# Side-chain swaps in an antibody Fv against a PqqD family protein

Target, a PqqD family protein from unclassified Theionarchaea (possibly a single domain of it): MKQDTSLSLVKQVRIREEEFGAIVYDFVKEKAIAVNKTGLSILNLLEERNYTIDQLTEELSRRYKGDVSVIRNHVIAFVERMLEAGIIEGGNGNEQE

Starting Fv, numbered sequentially along each chain: VH: EVKLLESGPGLVQPSQTLSLTCTVSGFSLAKFALSWVRQPPGKGLEWIAAISYDGSTYYNSALKSRLSINRDTSKSQVFLKMNSLQTEDTAIYFCTRHLLDIHLHYWGPGTMVTVSS VL: DIQMTQSPPSLSASLGDKVTITCQASQDISYYLAWYQQKPGKAPRQLIRYANLRSLGTPSRFSGSGSGRDFSFSISNVASEDIASYYCLQGSSGYTFGAGTKLEIK

Folding the sequences together gives this model.
Amino acid sequence: MKQDTSLSLVKQVRIREEEFGAIVYDFVKEKAIAVNKTGLSILNLLEERNYTIDQLTEELSRRYKGDVSVIRNHVIAFVERMLEAGIIEGGNGNEQE
Amino acid sequence: EVKLLESGPGLVQPSQTLSLTCTVSGFSLAKFALSWVRQPPGKGLEWIAAISYDGSTYYNSALKSRLSINRDTSKSQVFLKMNSLQTEDTAIYFCTRHLLDIHLHYWGPGTMVTVSS
Amino acid sequence: DIQMTQSPPSLSASLGDKVTITCQASQDISYYLAWYQQKPGKAPRQLIRYANLRSLGTPSRFSGSGSGRDFSFSISNVASEDIASYYCLQGSSGYTFGAGTKLEIK
């Protein structure tokens, strides 16, 4: 089991930016979820390439002023919510099957 | 709703092979990793094996030579085999789902395995 | 292989006490440590993950701290429902549980 699992955005989701953050729509499952502005920042990063939690934390630490451990905890909680919702997945989820 | 349920033989004899099944629902095995953890009566927890979302397998190094973990994603089942059973292998065996590598959040109720002649 | 040394093996507390349990890793595990509560006859329940992040439904009186090799878990205002065994788990390289701490209320 790798400790720094690479994370990716699932192929069937679309991101629509809103004033509060974004609506993320899974057009296969026909489900939508709202995310805040920090969540949108994380999803935008994942839209470009795969990231680990540490890499996401590093990128957000460049954008946001604050304690790295607090930023990491927000990344972790968001990533866990997105994994449970099926919006993002572990590294092998990027691969075509 | 995420659920996990272990099933196994209950009583087995020394030197035999243990076969355990974890049947899951509410999630896809292709998206989440799953571990087996055991606990001998009155003793602590011991992680024994995992199968990752990509099918990669991982084993407790002390037990690796006797273990095999497999899955059938279409049946929502994960299987554990342990060869050359001894009485020290008597334990409750749990399956548990990872959300991430450290996040063992959902657990089955466990199944008791007794190794005795 | 990473060894986890958990202390103490047992602990007796009065209602309302603050108690602390420690785990020390044999090598740097960064923040890849979780804390579990297990009541007799039940599956473990994760209380804390990533060293200090409370899992869903974990009361705020439970807290975790530490990084690297030295980690602590605390229960403030111990209640009768906290009678359980507590385990740390490292997830940096493989998975290793601490030996456990049995908490009794007295």
């Amino acid at each position: 089991m790798k400790q720094d699992t690479s994370l990716s955005l699932v192929k069937q989701v679309r991101i629509r930016e809103e004033e509060f953050g974004a609506i993320v729509y899974d057009f296969v499952k026909e489900k939508a979820i709202a995310v805040n502005k920090t969540g949108l920042s994380i999803l935008n990063l994942l839209e470009e390439r795969n990231y680990t939690i540490d890499q996401l934390t590093e990128e957000l630490s460049r954008r946001y002023k604050g304690d790295v451990s607090v930023i990491r905890n927000h990344v972790i909680a968001f990533v866990e919510r997105m994994l449970e919702a099926g919006i993002i997945e572990g590294g092998n989820g990027n691969e075509q099957e | 709703e995420v659920k996990l349920l272990e099933s196994g033989p209950g009583l087995v004899q020394p030197s035999q092979t243990l076969s355990l099944t974890c049947t899951v629902s509410g999630f896809s095995l292709a998206k989440f990793a799953l571990s087996w953890v055991r606990q001998p009566p009155g003793k602590g927890l011991e992680w024994i094996a995992a199968i990752s979302y990509d099918g990669s397998t991982y084993y407790n190094s002390a037990l690796k030579s006797r273990l095999s973990i497999n899955r059938d994603t279409s049946k929502s089942q994960v299987f554990l085999k342990m060869n050359s059973l001894q009485t020290e292998d008597t334990a409750i065996y749990f399956c548990t789902r990872h959300l991430l590598d450290i996040h063992l959040h959902y657990w089955g109720p466990g199944t008791m395995v007794t190794v005795s002649s | 292989d990473i060894q986890m040394t958990q202390s103490p093996p047992s602990l007796s507390a009065s209602l309302g006490d603050k108690v602390t349990i420690t785990c020390q890793a044999s090598q740097d595990i960064s923040y890849y440590l979780a804390w579990y509560q297990q009541k007799p006859g039940k599956a473990p329940r994760q209380l804390i993950r990533y060293a200090n992040l409370r899992s869903l439904g974990t009361p705020s009186r439970f807290s975790g701290s530490g990084s690297g090799r030295d980690f602590s878990f605390s229960i403030s205002n111990v209640a009768s429902e906290d009678i359980a065994s507590y385990y740390c788990l490292q997830g940096s390289s493989g998975y290793t549980f601490g030996a456990g701490t049995k908490l009794e209320i007295k």

All structures and binding effects described here were computed, and it would take experiments to confirm them.

## 1. Light Y31R

With light Y31R, the modelled complex seemed far more loosely bound, and the starting design remained the reference. In CDR-L1, Tyr31 had hydrogen-bonded to target Asp54 and rested against target Arg72. An arginine might pair with the aspartate, but it would also bring positive charge up to Arg72. That repulsion was only a possibility, since the variant could not be placed reliably on the target.

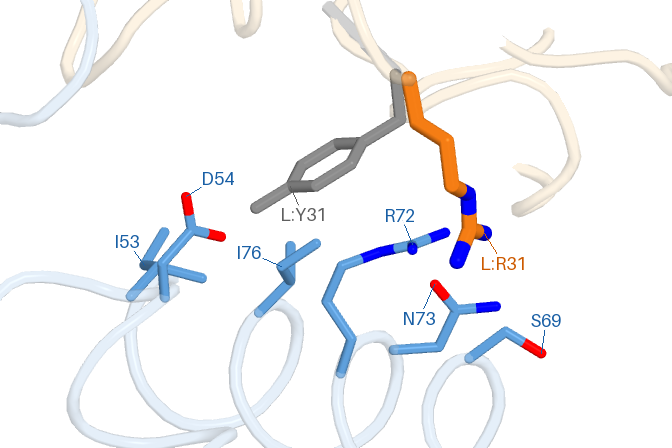
Light Y31R overlaid on the reference pose, with the old side chain gray, the new one orange, and target residues including Asp54 and Arg72 blue. Only one of the repeated predictions is pictured each time, with dashes for its possible hydrogen bonds; the text follows the consensus of the predictions, so the two can differ.

## 2. Heavy H98L + light R49N + light G91I

Heavy H98L + light R49N + light G91I hurt predicted binding badly and was dropped. Light Arg49, a framework residue, had formed a salt bridge with target Glu80, which a short, neutral asparagine cannot reproduce. Heavy His98 had only grazed target Met1, as light Gly91 had target Gln3. Losing the salt bridge was a plausible cost, but with three swaps and no trustworthy pose, none could be singled out.

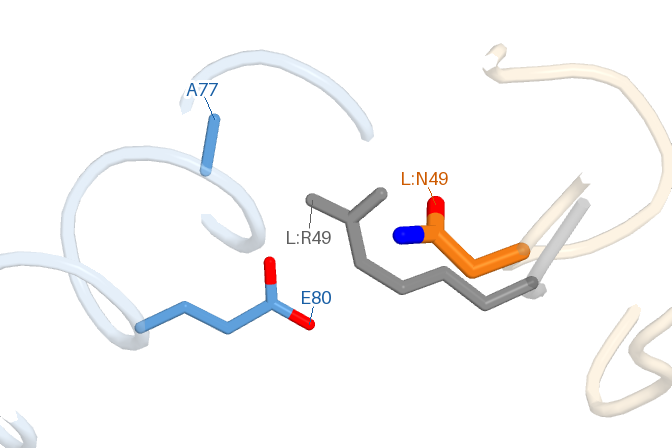
Light R49N overlaid on the reference pose, beside target Ala77 and Glu80.

## 3. Light Y32F

With light Y32F, computed binding came out weaker than for the reference, so the tyrosine stayed. It had brushed target Gln3 and Asp54, whereas phenylalanine settled against Gln3. Elsewhere, heavy Tyr53 gained a hydrogen bond to the backbone of target Gly91, and heavy His103 lost its bond to target Glu80. Removing the hydroxyl apparently shifted the interface at a cost that the new contacts did not repay.

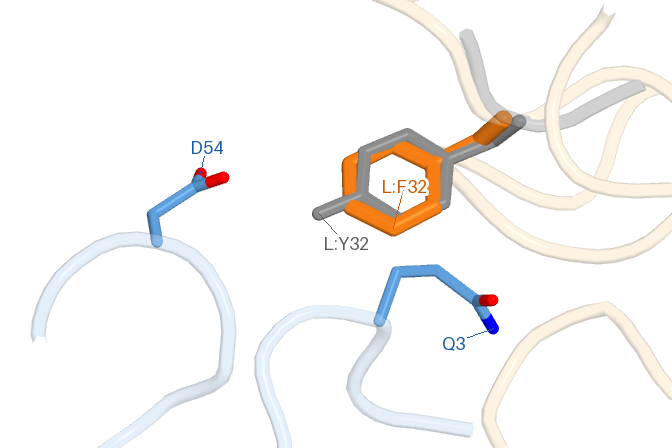
Light Y32F with target Gln3 and Asp54.

## 4. Heavy H103N

With heavy H103N, the predicted complex seemed more tightly bound, and this variant became the reference. Histidine and asparagine both hydrogen-bonded to target Glu80 from this CDR-H3 position. Nearby, heavy Leu100 picked up packing against target Ile53, while heavy Asp101 gave up its packing on target Lys2. The smaller amide may have kept the polar link while letting the loop seat its leucine better.

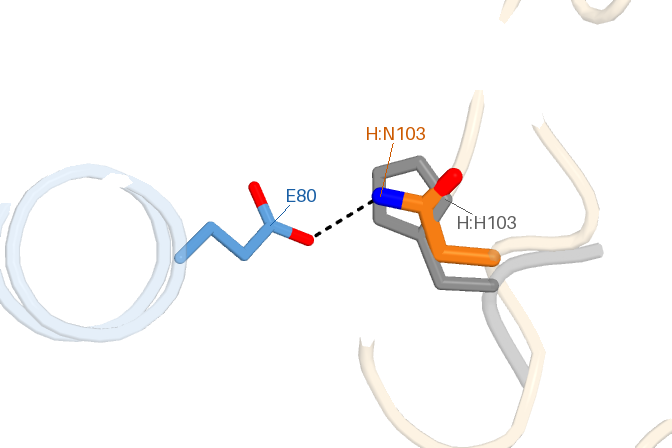
Heavy H103N with target Glu80.

## 5. Heavy A30Q

Heavy A30Q neither helped nor hurt predicted binding and was not kept. Ala30, in CDR-H1, had used its backbone to hydrogen-bond to target Asn94, while glutamine found no lasting partner. That bond to the target's C-terminal tail was probably worth little.

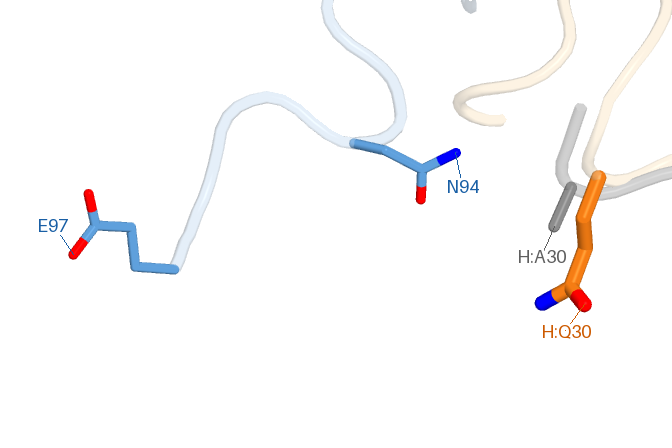
Heavy A30Q with target Asn94 and Glu97.

## 6. Heavy K31R + S52W + S56R

With heavy K31R + S52W + S56R, computed binding came out stronger than for the reference, and all three swaps were carried forward. Arg31 preserved the lysine's salt bridge to target Glu89. In CDR-H2, neither serine had engaged the target steadily, but Trp52 now just reached target Gln3, and Arg56 skimmed target Gly93 and Asn94. Longer reach and extra positive charge near the acidic tail could have helped, although such faint contacts did not show which swap mattered.

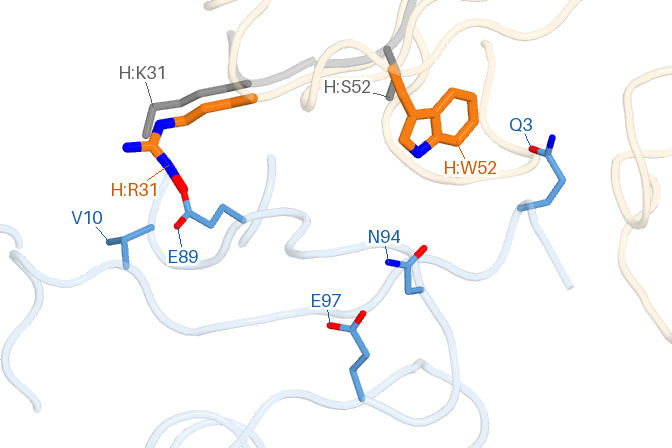
Heavy K31R and S52W with target residues including Gln3, Glu89 and Asn94.

## 7. Heavy D101V

With heavy D101V, the modelled complex seemed about as tightly bound as before, and the reference kept its aspartate. Asp101 had lain against target Gln3, whereas valine made only glancing contact with target Lys2, Gln3 and Thr5. The charge at this CDR-H3 position thus appeared dispensable, though a small hydrophobe offered no advantage.

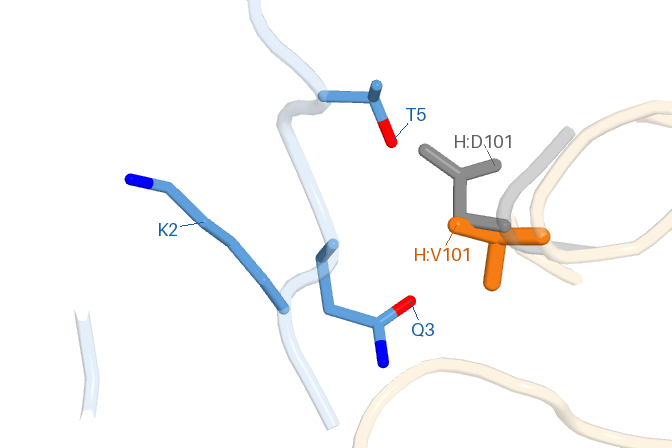
Heavy D101V with target Lys2, Gln3 and Thr5.

## 8. Heavy R31K

The reversion heavy R31K made no real difference to predicted binding, so Arg31 stayed. Either base formed the salt bridge with target Glu89. This suggested that the gain in variant 6 had come from heavy Trp52, heavy Arg56 or the two together.

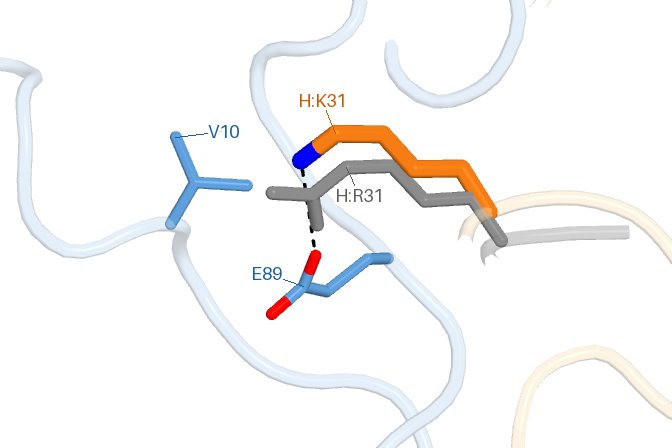
Heavy R31K with target Val10 and Glu89.

## 9. Light Y31R

With light Y31R, now on the updated reference, computed binding came out weaker, and the swap was discarded. This time there was a pose to inspect. Tyrosine had packed against target Asp54 and Arg72 and hydrogen-bonded to the aspartate. Arginine kept only the packing on Arg72, putting like charges close together, and heavy Leu100 also lost its packing on target Thr5. Repulsion and the missing hydrogen bond were the likely costs.

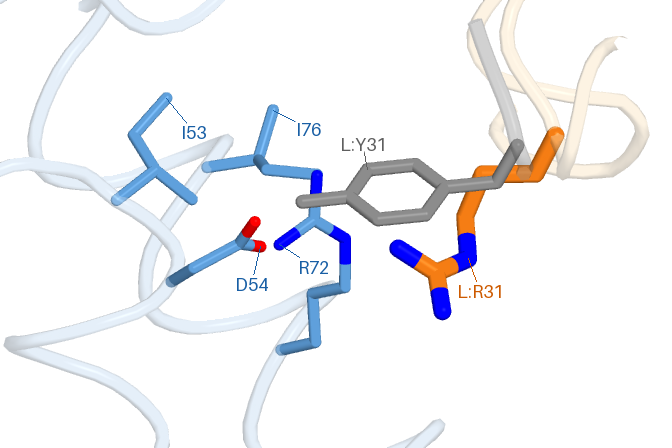
Light Y31R with target Ile53, Asp54, Arg72 and Ile76.

## 10. Heavy D54S

With heavy D54S, the predicted complex seemed more tightly bound, making this the new reference. The CDR-H2 aspartate had grazed target Gly93, and serine touched target Asn92 and Glu95 just as lightly, so direct contacts explained little. The benefit may have been electrostatic, since the swap removed a negative charge near a tail carrying target Glu95 and Glu97.

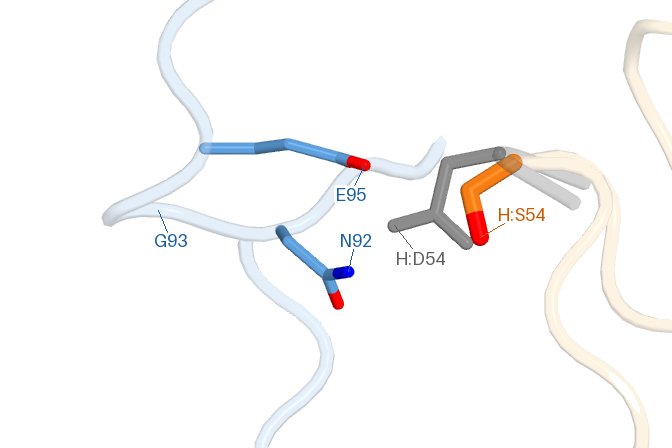
Heavy D54S with target Asn92, Gly93 and Glu95.

## 11. Light R54L

Light R54L left predicted binding about where it was and was not adopted. Neither arginine nor leucine held a contact with the target from this CDR-L2 position, which probably explained why the loss of charge went unnoticed.

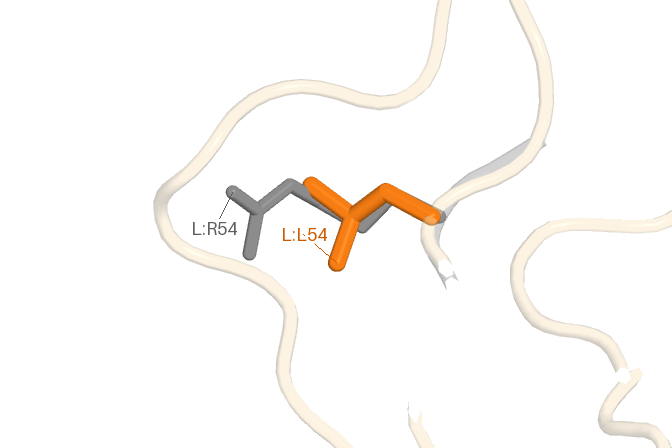
Light R54L, with no target residue near enough to draw.

## 12. Heavy L99V + H105A

With heavy L99V + H105A, computed binding came out stronger, and both swaps entered the reference. Leu99 had lain across target Glu80, Leu83 and Glu84, and the shorter valine kept the glutamates only. Heavy Phe32 now packed against Leu83, and heavy Tyr106 both packed against Glu84 and hydrogen-bonded to it. Heavy position 105 had no stable target contact before or after. Trimming CDR-H3 may have let the aromatic residues close in on the target helix, but the two swaps were never tested separately.

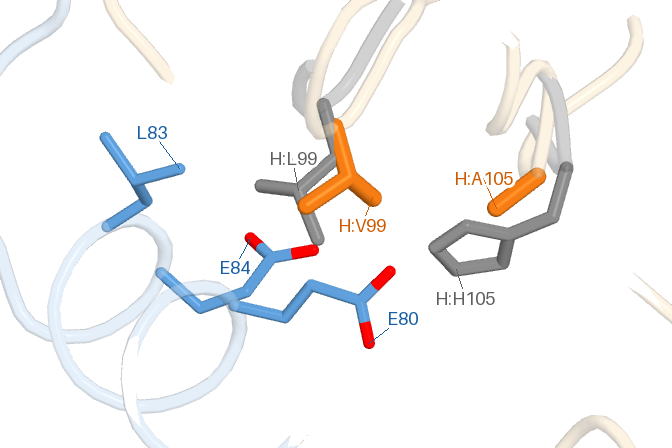
Heavy L99V and H105A with target Glu80, Leu83 and Glu84.

## 13. Heavy G55Y + light G91Y

With heavy G55Y + light G91Y, the modelled complex seemed far more loosely bound, and both glycines were retained. Heavy Gly55 had made no persistent target contact, but the backbone of light Gly91, in CDR-L3, had hydrogen-bonded to target Gln3. A tyrosine could have crowded that close approach, or either loop could have needed backbone angles that favor glycine. The variant gave no dependable pose with which to decide.

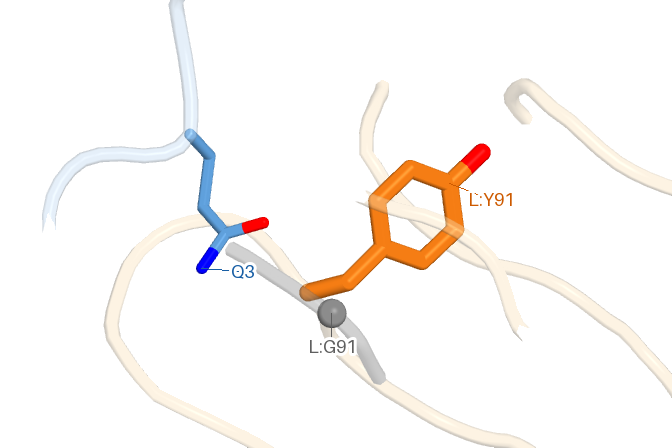
Light G91Y with target Gln3.

## 14. Heavy Y58H + light Y31F + light S93P

Heavy Y58H + light Y31F + light S93P hurt predicted binding and was set aside. Heavy Tyr58 had packed against target Met1 and hydrogen-bonded to target Glu95, and histidine did neither. Light Phe31 lay against target Gln3, Arg72 and Ile76 but lacked the hydroxyl for target Asp54. Light Pro93 lost the serine's hydrogen bond to the Met1 backbone.

The neighboring backbone bonds went too, from light Gly91 and Ser92 to target Gln3 and from light Gly94 to target Met1, although heavy Leu100 gained packing on target Glu80. Proline may have reshaped CDR-L3, but each swap removed a polar contact and any could have contributed.

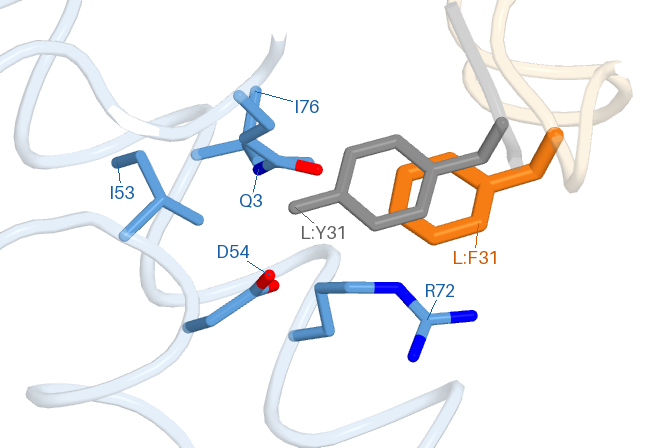
Light Y31F with target residues including Gln3, Asp54, Arg72 and Ile76.

## 15. Light R54L

With light R54L, retried in the current background, computed binding came out about equal to the reference, which kept its arginine. Again neither side chain engaged the target steadily, so the intervening CDR-H3 swaps had apparently not drawn this position into the interface.

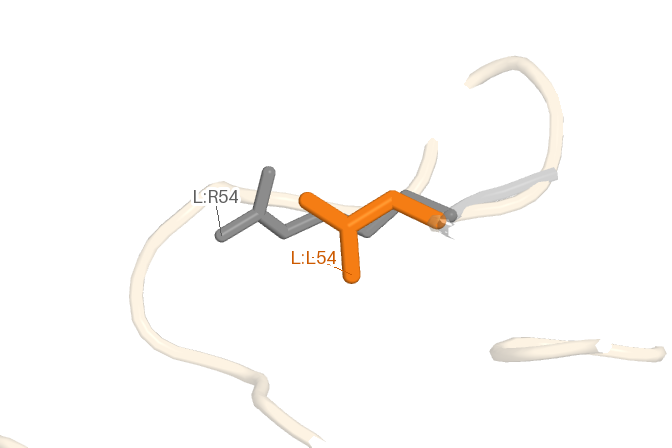
Light R54L, with no target residue within drawing range.

## 16. Heavy R97H

With heavy R97H, the predicted complex seemed more loosely bound, and Arg97 stayed. From the base of CDR-H3, the arginine had formed a salt bridge with target Glu84. Histidine, shorter and mostly neutral, held no contact, and heavy Tyr106 also lost its packing on that glutamate. The site seemed to need a long, positively charged side chain.

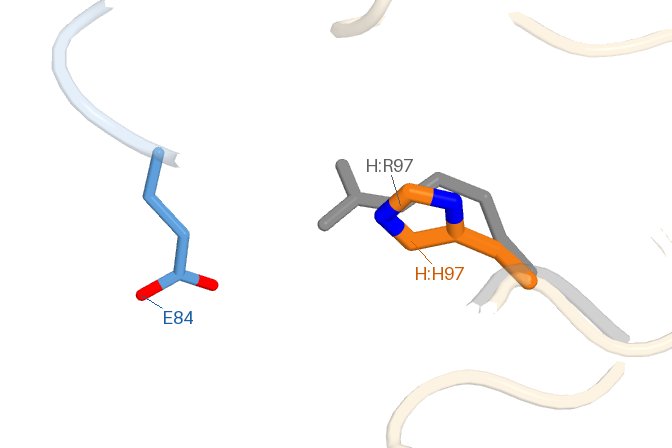
Heavy R97H with target Glu84.

## 17. Light A51I

Light A51I neither improved nor weakened predicted binding and was left out. Its CDR-L2 neighbors reached the target, but position 51 made no steady contact as alanine or isoleucine. The added hydrophobic bulk presumably had no target surface to cover.

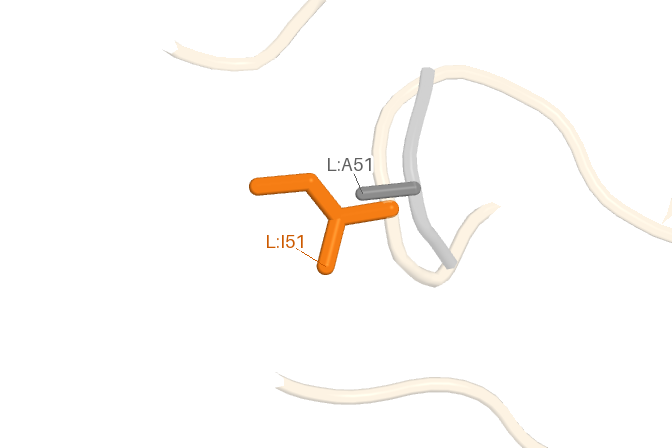
Light A51I, with no target residue close enough to show.

## 18. Heavy L100I + light N52S

With heavy L100I + light N52S, computed binding came out weaker than for the reference, and neither swap was kept. Leu100 had nestled against target Thr5, Ile53 and Leu83, and isoleucine no longer packed on Ile53. Light Ser52 preserved the asparagine's hydrogen bond to target Asn73, and heavy Asp101 gained one to Thr5. Branching nearer the backbone may have fitted the hydrophobic patch less well, though a cost from the serine could not be excluded.

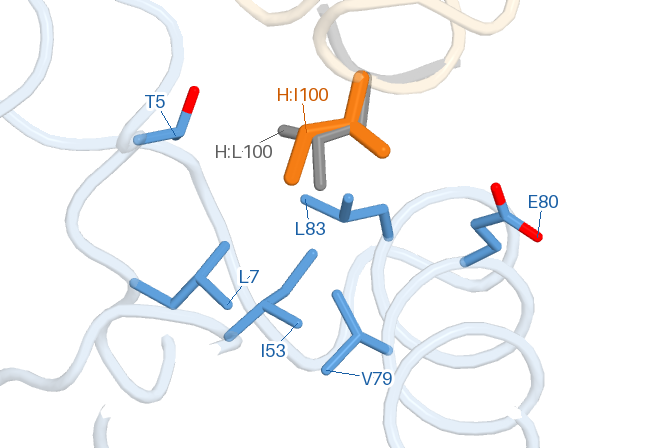
Heavy L100I with target residues including Thr5, Ile53 and Leu83.

## The final design and what the target favors

The best design was variant 12, predicted to bind far better than the start. It carried heavy K31R + S52W + D54S + S56R + L99V + H103N + H105A, with the light chain unchanged.

Final Fv: VH: EVKLLESGPGLVQPSQTLSLTCTVSGFSLARFALSWVRQPPGKGLEWIAAIWYSGRTYYNSALKSRLSINRDTSKSQVFLKMNSLQTEDTAIYFCTRHVLDINLAYWGPGTMVTVSS VL: DIQMTQSPPSLSASLGDKVTITCQASQDISYYLAWYQQKPGKAPRQLIRYANLRSLGTPSRFSGSGSGRDFSFSISNVASEDIASYYCLQGSSGYTFGAGTKLEIK

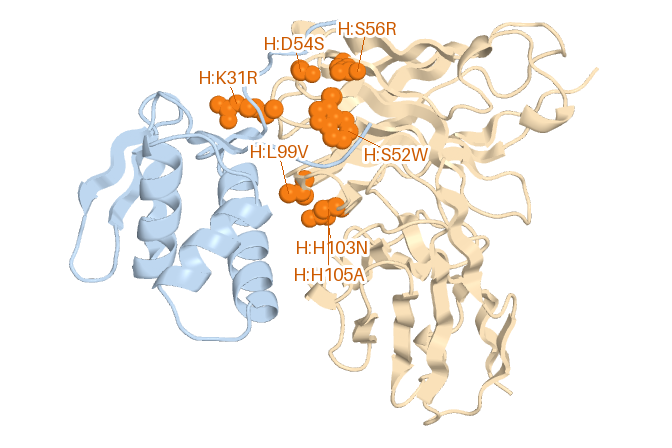
The whole final complex, with the target pale blue, the binder pale orange and the side chains that differ from the start as orange spheres.

The predictions favored bases and hydrogen-bond donors facing the target's glutamates. Light Arg49 and heavy Asn103 met Glu80, heavy Arg97 and Tyr106 met Glu84, and either lysine or arginine at heavy 31 served Glu89. Beside the acidic tail, they favored a more positive CDR-H2, with a neutral serine at heavy 54. In the final model, heavy Arg56 formed salt bridges with target Glu95 and Glu97.

For packing, the preferred arrangement had heavy Leu100 against target Ile53 and Leu83, together with the smaller pair heavy Val99 and Ala105. Light Tyr50 and Leu53 covered target Ile76, while heavy Trp52, heavy Tyr58 and light Tyr95 gathered around target Met1. Tyrosine was favored at light 31 and 32, near target Asp54, as was an unaltered CDR-L3 whose backbone could hydrogen-bond to the target's N-terminus.

The predictions argued against placing positive charge beside target Arg72, shortening heavy Arg97 or removing the hydroxyl of light Tyr32. Bulk at light 91 or heavy 55, proline at light 93, isoleucine at heavy 100, and loss of light Arg49 or heavy Tyr58 also looked unfavorable, though these were tested only alongside other swaps. The swaps tried at heavy 30 and 101 and at light 51 and 54 made little predicted difference.